Researcher: The target is a TusA-related sulfurtransferase from Gammaproteobacteria, possibly just one domain of it. Where does our nanobody sit?

Modeller: Across the end of a helix, the following loop and strand, and the C-terminal stretch. All structures and binding changes here are computed predictions, unconfirmed by measurement.

Researcher: Numbering runs sequentially along each chain, with no antibody scheme.

The target sequence is: MQRVHKLRDIIRASIDQREAFQNNPVSDLNSPTANLEIDARGLACPMPLLKAKQGLSRLDAGQRLRLLATDPGSERDFKTFVKLSEHTLIAFNKQDDVFEYLLEKGEYTSQ

The starting nanobody is: EVQLVESGGGLVQAGGSLRLSCAASGFTGDINLMTWYRQAPGKEREWVAAINILLIPRYADSVKGRFTISRDNSKNTVYLQMNSLKPEDTAVYYCNVKYELPTGGQEKYWGQGTQVTVSS

Structure prediction before any mutation:
């Protein structure tokens, strides 16, 4: 009991049992998807983060939100937000001046 | 190598107290959030309490007022003081940490769990 299990393993075993029933061949071709997608390109800070917070309020714990932004200040906003919150920034990507944030809603609601 | 070591579980009578510990080692960056979860046999995992790097705690309604989470950043250790225990608190309690990656993303790590059994 001294090793970090890839902890997703304990939770994932429960999820995998449920997810195995729903799996199909077409789904195997898809990358991990978001439950909600928000296009905030062209919006100035802090609007991308505010839209992300609004989106997260509509999700259940464990669900994911993908947001696109073009304001470079969004990177600081999102990283500061997830550092202090229960939500998780599971992926971050920058391509052609577009920032993509993949957030996973935490297990409890922030006030 | 990252390690989470939970301890402090056991058998206790209703109304009693236990203190859980989770020592995190091998992390080179900041641990943004430390969380306790619990899972009773045949039930879904339940979030119990969390404490962030600014030492701000949060509690599930079912434990508020009875449980206290605290964190010692010098030891990278989180504690859960559980008072006024009830049979429905019986579960395996899991430690979770949210760790900041060098890329600015985050990952979550889990311990193996420690059994808490509250008898009536």
């Amino acid at each position: 009991m001294q090793r970090v299990h890839k902890l997703r393993d304990i939770i994932r075993a429960s999820i995998d049992q449920r997810e195995a029933f729903q799996n199909n061949p077409v789904s195997d071709l898809n990358s991990p998807t978001a439950n909600l997608e928000i296009d905030a390109r062209g919006l100035a800070c802090p609007m991308p983060l505010l839209k992300a917070k609004q989106g997260l309020s509509r999700l259940d714990a464990g669900q994911r939100l993908r947001l696109l932004a073009t304001d470079p200040g969004s990177e600081r906003d999102f990283k500061t937000f997830v550092k202090l919150s229960e939500h998780t920034l599971i992926a971050f990507n920058k391509q052609d001046d577009v920032f993509e944030y993949l957030l996973e809603k935490g297990e409890y609601t922030s006030q | 190598e990252v390690q989470l070591v939970e301890s402090g579980g056991g058998l206790v009578q209703a109304g009693g107290s236990l203190r859980l510990s989770c020592a995190a080692s091998g992390f080179t960056g900041d641990i943004n959030l430390m969380t306790w979860y619990r899972q009773a046999p045949g039930k879904e995992r339940e979030w119990v309490a969390a404490i962030n790097i600014l030492l701000i705690p949060r509690y599930a309604d079912s434990v508020k007022g009875r449980f206290t989470i605290s964190r010692d950043n010098s030891k990278n250790t989180v504690y859960l003081q559980m008072n006024s225990l009830k049979p429905e608190d019986t579960a395996v309690y899991y430690c979770n940490v949210k760790y900041e990656l060098p890329t600015g993303g985050q990952e979550k790590y889990w311990g193996q769990g420690t059994q808490v059994t509250v008898s009536s």

Each mutant is compared with the incumbent, the best design so far. Take N32L with T103H. The binder's Asn32, in CDR1, rests against target Lys83, and its Thr103, in CDR3, grazes target Phe92.

Modeller: This mutant underperforms in silico. It has no reliable placement on the target, so neither replacement can be singled out.

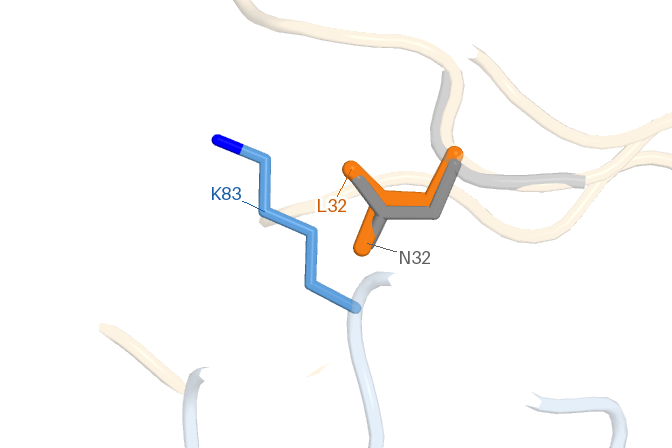
N32L beside target Lys83, with the mutant laid onto the earlier pose; old side chains are gray, new ones orange and target residues blue. In every panel, a dashed line is a polar contact in that particular model; the text goes by what most predictions agree on, which may be fewer bonds.

Researcher: What about L54P? Leu54, in CDR2, lies against target Leu84.

Modeller: It ties with the incumbent in silico and is not kept. Proline still meets Leu84, but the binder repositions. Its Asn52 loses a hydrogen bond to the Leu84 backbone, and its Glu100 takes over from Asp30 in a salt bridge with target Lys83. These changes may roughly cancel.

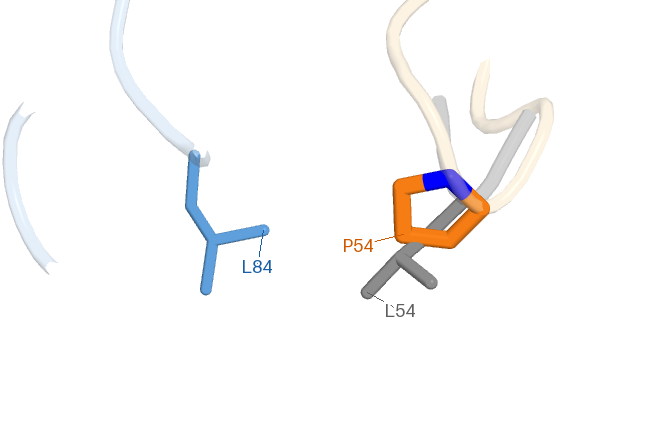
L54P with target Leu84.

Researcher: And N96L? Asn96, in CDR3, has no lasting contact with the target.

Modeller: In silico the two are about level, so Asn96 stays. Leucine finds no steady partner either. The binder moves, and its Tyr37 gains a hydrogen bond to target Glu107 as its Trp47 loses touch with that residue, apparently an even trade.

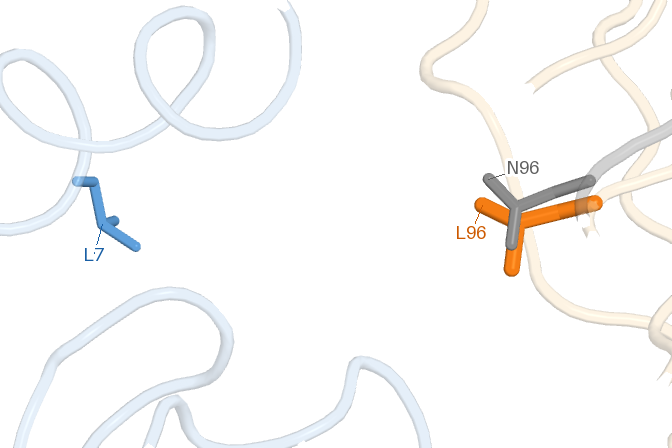
N96L with target Leu7.

Researcher: R58Q alters a CDR2 arginine that leans on target Tyr108.

Modeller: The mutant outperforms in silico and becomes the incumbent. The binder resettles, with Gln58 brushing target Tyr108, Thr109 and Ser110. A shorter, neutral side chain may fit more easily here, though such light contacts do not explain the gain.

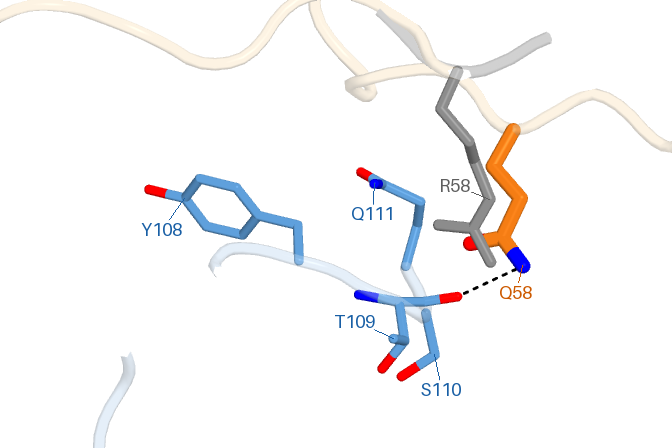
R58Q with target Tyr108, Thr109, Ser110 and Gln111.

Researcher: Consider K98N with G105R, both in CDR3. Lys98 hydrogen-bonds to the backbone of target Val82, Ser85 and His87 and touches Thr88. Gly105 skims target Leu89.

Modeller: Together they underperform in silico. Asn98 hydrogen-bonds only to Thr88, while Arg105 lies against target Ile90 and Ala91. The binder's Asn32 and Glu100 gain polar contacts with target Lys83, but its Gln106 loses a bond to the Val82 backbone. Lysine's positive tip suits the carbonyls at a helix end, so its loss is a plausible cause, though Arg105 may contribute.

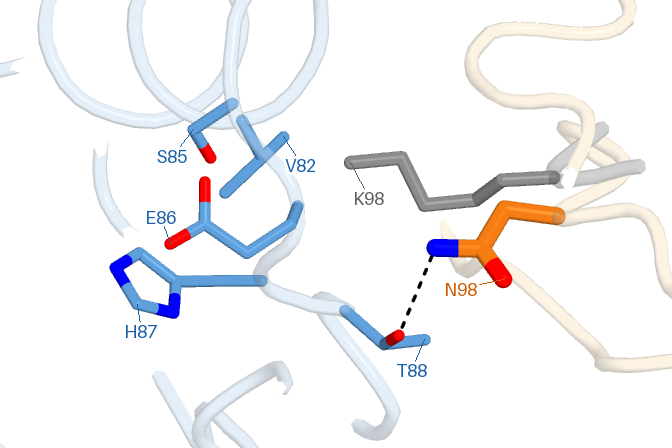
K98N with target Val82, Ser85, Glu86, His87 and Thr88.

Researcher: How does Q106I fare? Gln106, in CDR3, touches target Val82, Thr88 and Leu89. Its side chain hydrogen-bonds to the Val82 and Leu89 backbone, and its main chain pairs with Leu89.

Modeller: It underperforms badly in silico, and no dependable pose emerges. Isoleucine's side chain cannot form hydrogen bonds, which probably removes an anchor.

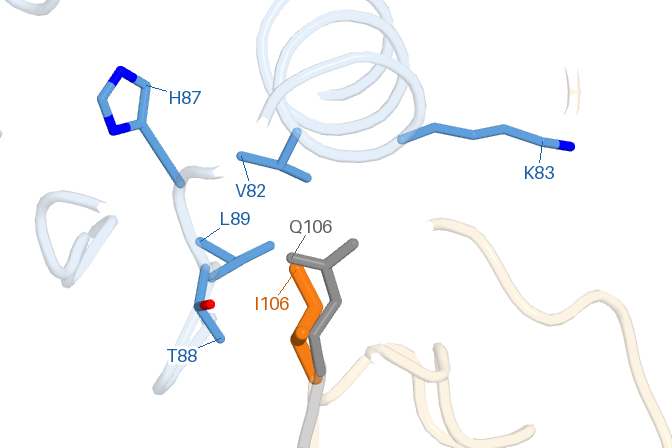
Q106I, laid onto the earlier pose, with target Val82, Lys83, His87, Thr88 and Leu89.

Researcher: L101F changes a CDR3 leucine with no persistent target contact.

Modeller: Phenylalanine underperforms leucine in silico. It also lacks a steady contact, and the binder's Gln106 loses its bond to the target's Val82 backbone. The ring may disturb the loop's shape.

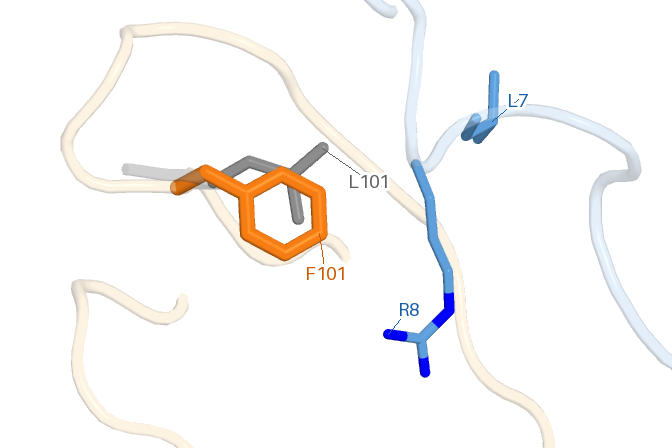
L101F with target Leu7 and Arg8, the old binder laid onto the new pose.

Researcher: Suppose we pair L101Q with T103I. Leu101 has no regular partner, and Thr103 only grazes target Phe92.

Modeller: The pair underperforms by a wide margin in silico and cannot be placed with confidence. The contacts offer no explanation, and either replacement could be responsible.

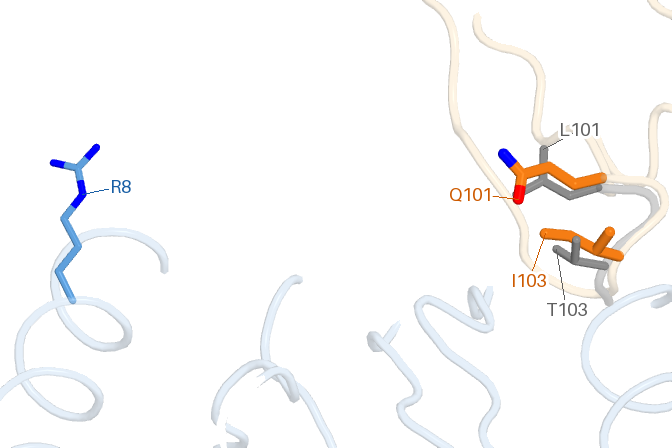
T103I and L101Q with target Arg8.

Researcher: What does N52Q do? Asn52, in CDR2, hydrogen-bonds to the backbone of target Leu84.

Modeller: In silico it underperforms severely, leaving the binding pose uncertain. Glutamine has the same amide but is one carbon longer, suggesting that reach matters here.

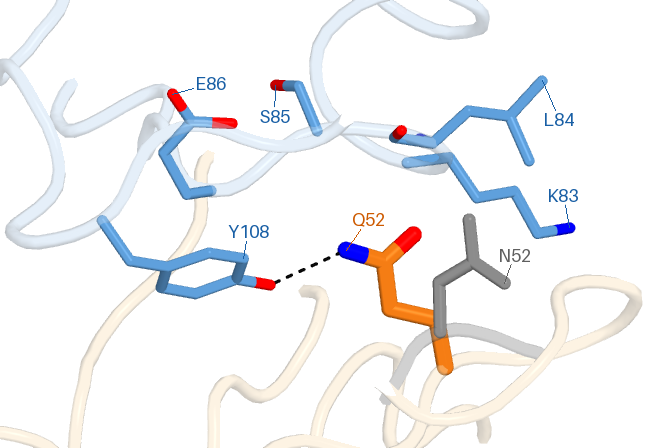
N52Q with target Lys83, Leu84, Ser85, Glu86 and Tyr108.

Researcher: And L101I, at that leucine without a steady target contact?

Modeller: It outperforms by a wide margin in silico, giving a new incumbent. Isoleucine has no lasting contact either, so the interface does not account for this. Its branching near the backbone might hold CDR3 in a useful shape, which leucine and phenylalanine may do less well.

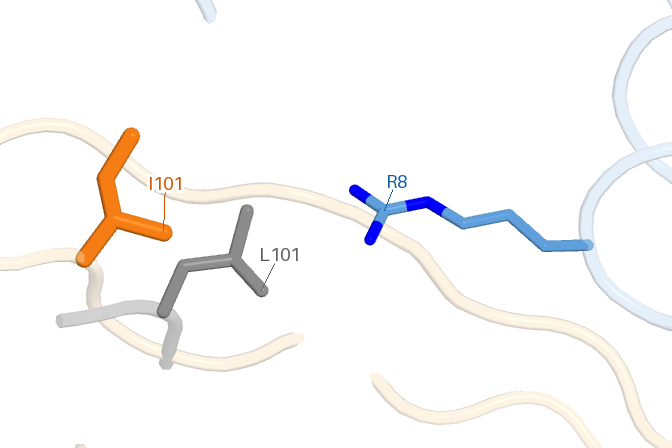
L101I with target Arg8.

Researcher: D30E and N32H come together in CDR1. Asp30 forms a salt bridge with target Lys83, and Asn32 rests against the same lysine.

Modeller: This combination outperforms in silico, and both replacements carry forward. The binder adjusts its position, with Glu30 keeping the salt bridge and His32 lying against Lys83. A longer acid and a polar ring may suit that lysine better, but the credit cannot be divided.

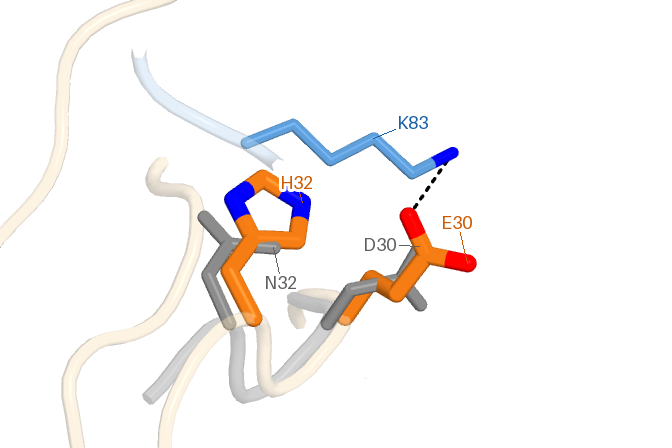
D30E and N32H with target Lys83.

Researcher: Take I53Y with Q106T. Ile53, in CDR2, touches target Lys83, while Gln106 bonds to the backbone of target Val82 and Leu89.

Modeller: The mutant heavily underperforms in silico. Tyr53 contacts Lys83 and Leu84, and Thr106 keeps the Leu89 bonds but loses Val82. In the altered pose, binder Trp47 gains a hydrogen bond to target Glu86, but Asn52 loses its Leu84 bond and binder Lys108 its salt bridge with target Glu104. Threonine may be too short, tyrosine too bulky, or both.

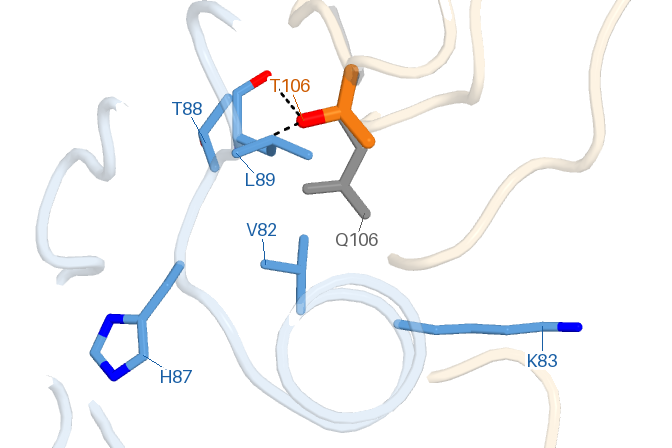
Q106T with target Val82, Lys83, His87, Thr88 and Leu89.

Researcher: What happens with H32F, where histidine lies against target Lys83?

Modeller: In silico, it underperforms sharply. Phenylalanine still touches Lys83, but the binder moves, separating its Gln58 from target Tyr108 and breaking the bond from its Gln106 to target Val82. Histidine's polar nitrogens probably suit the lysine's surroundings better than a larger, purely hydrocarbon ring.

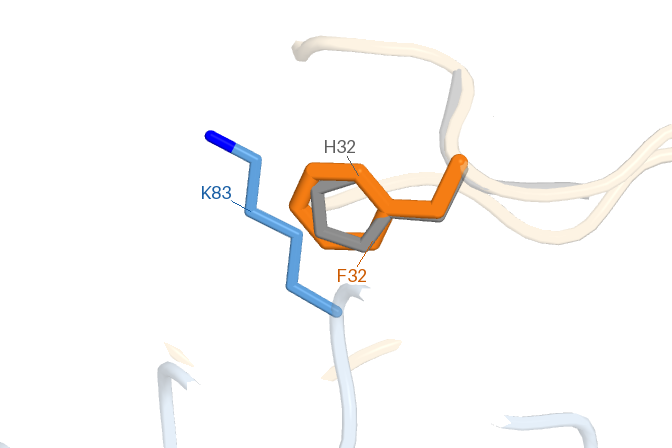
H32F with target Lys83, the old binder laid onto the new pose.

Researcher: Now E30D with Q106D. Glu30 makes the salt bridge to target Lys83, and Gln106 spans target Val82 and Leu89.

Modeller: These greatly underperform the incumbent in silico. The binder is displaced, and Asp30 only just reaches Lys83. Asp106 keeps contact and hydrogen bonds with Leu89 but loses Val82. Aspartate made the salt bridge in the starting design, so position 106 is the likelier cause, though this mutant does not isolate it.

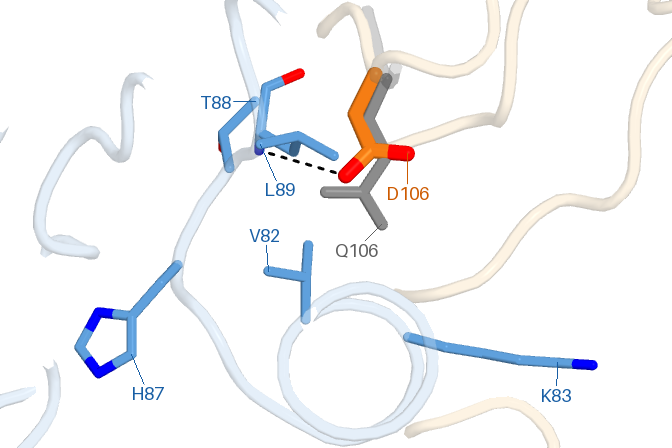
Q106D with target Val82, Lys83, His87, Thr88 and Leu89.

Researcher: How about T103R alone, at the threonine grazing target Phe92?

Modeller: It performs about the same in silico, so threonine remains. Arginine merely brushes target Phe92 and Asn93, and probably stays largely in solvent.

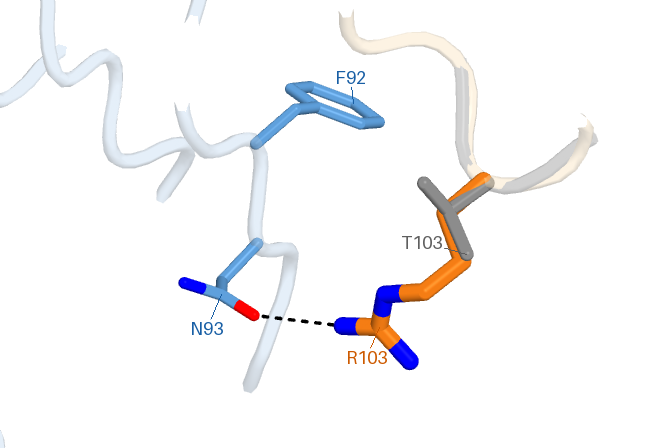
T103R with target Phe92 and Asn93.

Researcher: And G104E? This CDR3 glycine lightly touches target Lys79 and Leu89.

Modeller: It underperforms drastically in silico. The binder changes position, and the glutamate makes only glancing contact with target Arg3, Ile90, Ala91 and Phe92. The loop may need glycine's small size or backbone freedom.

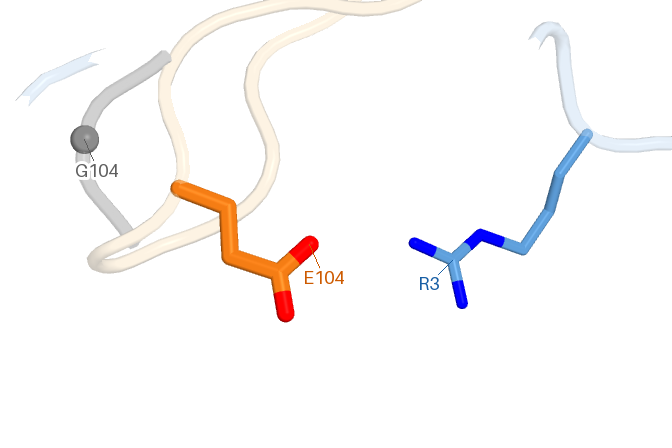
G104E with target Arg3, the old binder laid onto the new pose.

Researcher: Which design is best overall?

Modeller: The one carrying R58Q, L101I, D30E and N32H. It far outperforms the start in silico, with a confidently predicted interface.

Its sequence is: EVQLVESGGGLVQAGGSLRLSCAASGFTGEIHLMTWYRQAPGKEREWVAAINILLIPQYADSVKGRFTISRDNSKNTVYLQMNSLKPEDTAVYYCNVKYEIPTGGQEKYWGQGTQVTVSS

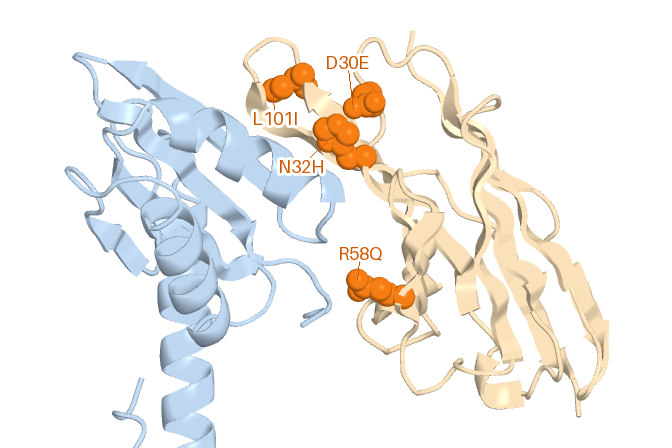
The final complex, with the target pale blue, the binder pale orange and side chains that differ from the start as orange spheres.

Researcher: So what does this target want from a binder?

Modeller: The predictions favor side chains that bond to its exposed backbone around the helix end. On the binder, that means a short amide at 52 for target Leu84, lysine at 98 for Val82, Ser85 and His87, and glutamine at 106 to span Val82 and Leu89.

Around target Lys83, they favor binder Glu30 and the polar ring of His32, with Ile53 alongside and Leu54 against target Leu84. Farther along, binder Tyr37, Trp47 and a neutral Gln58 cover target Glu107 and Tyr108, and binder Lys108 pairs with target Glu104. Within CDR3, they favor isoleucine at 101, despite its lack of steady contact, and glycine at 104.

They argue against phenylalanine at 32 or 101, a longer amide at 52, glutamate at 104 and isoleucine at 106. Shortening 98 or 106 also looks unfavorable, though those replacements only appear alongside others.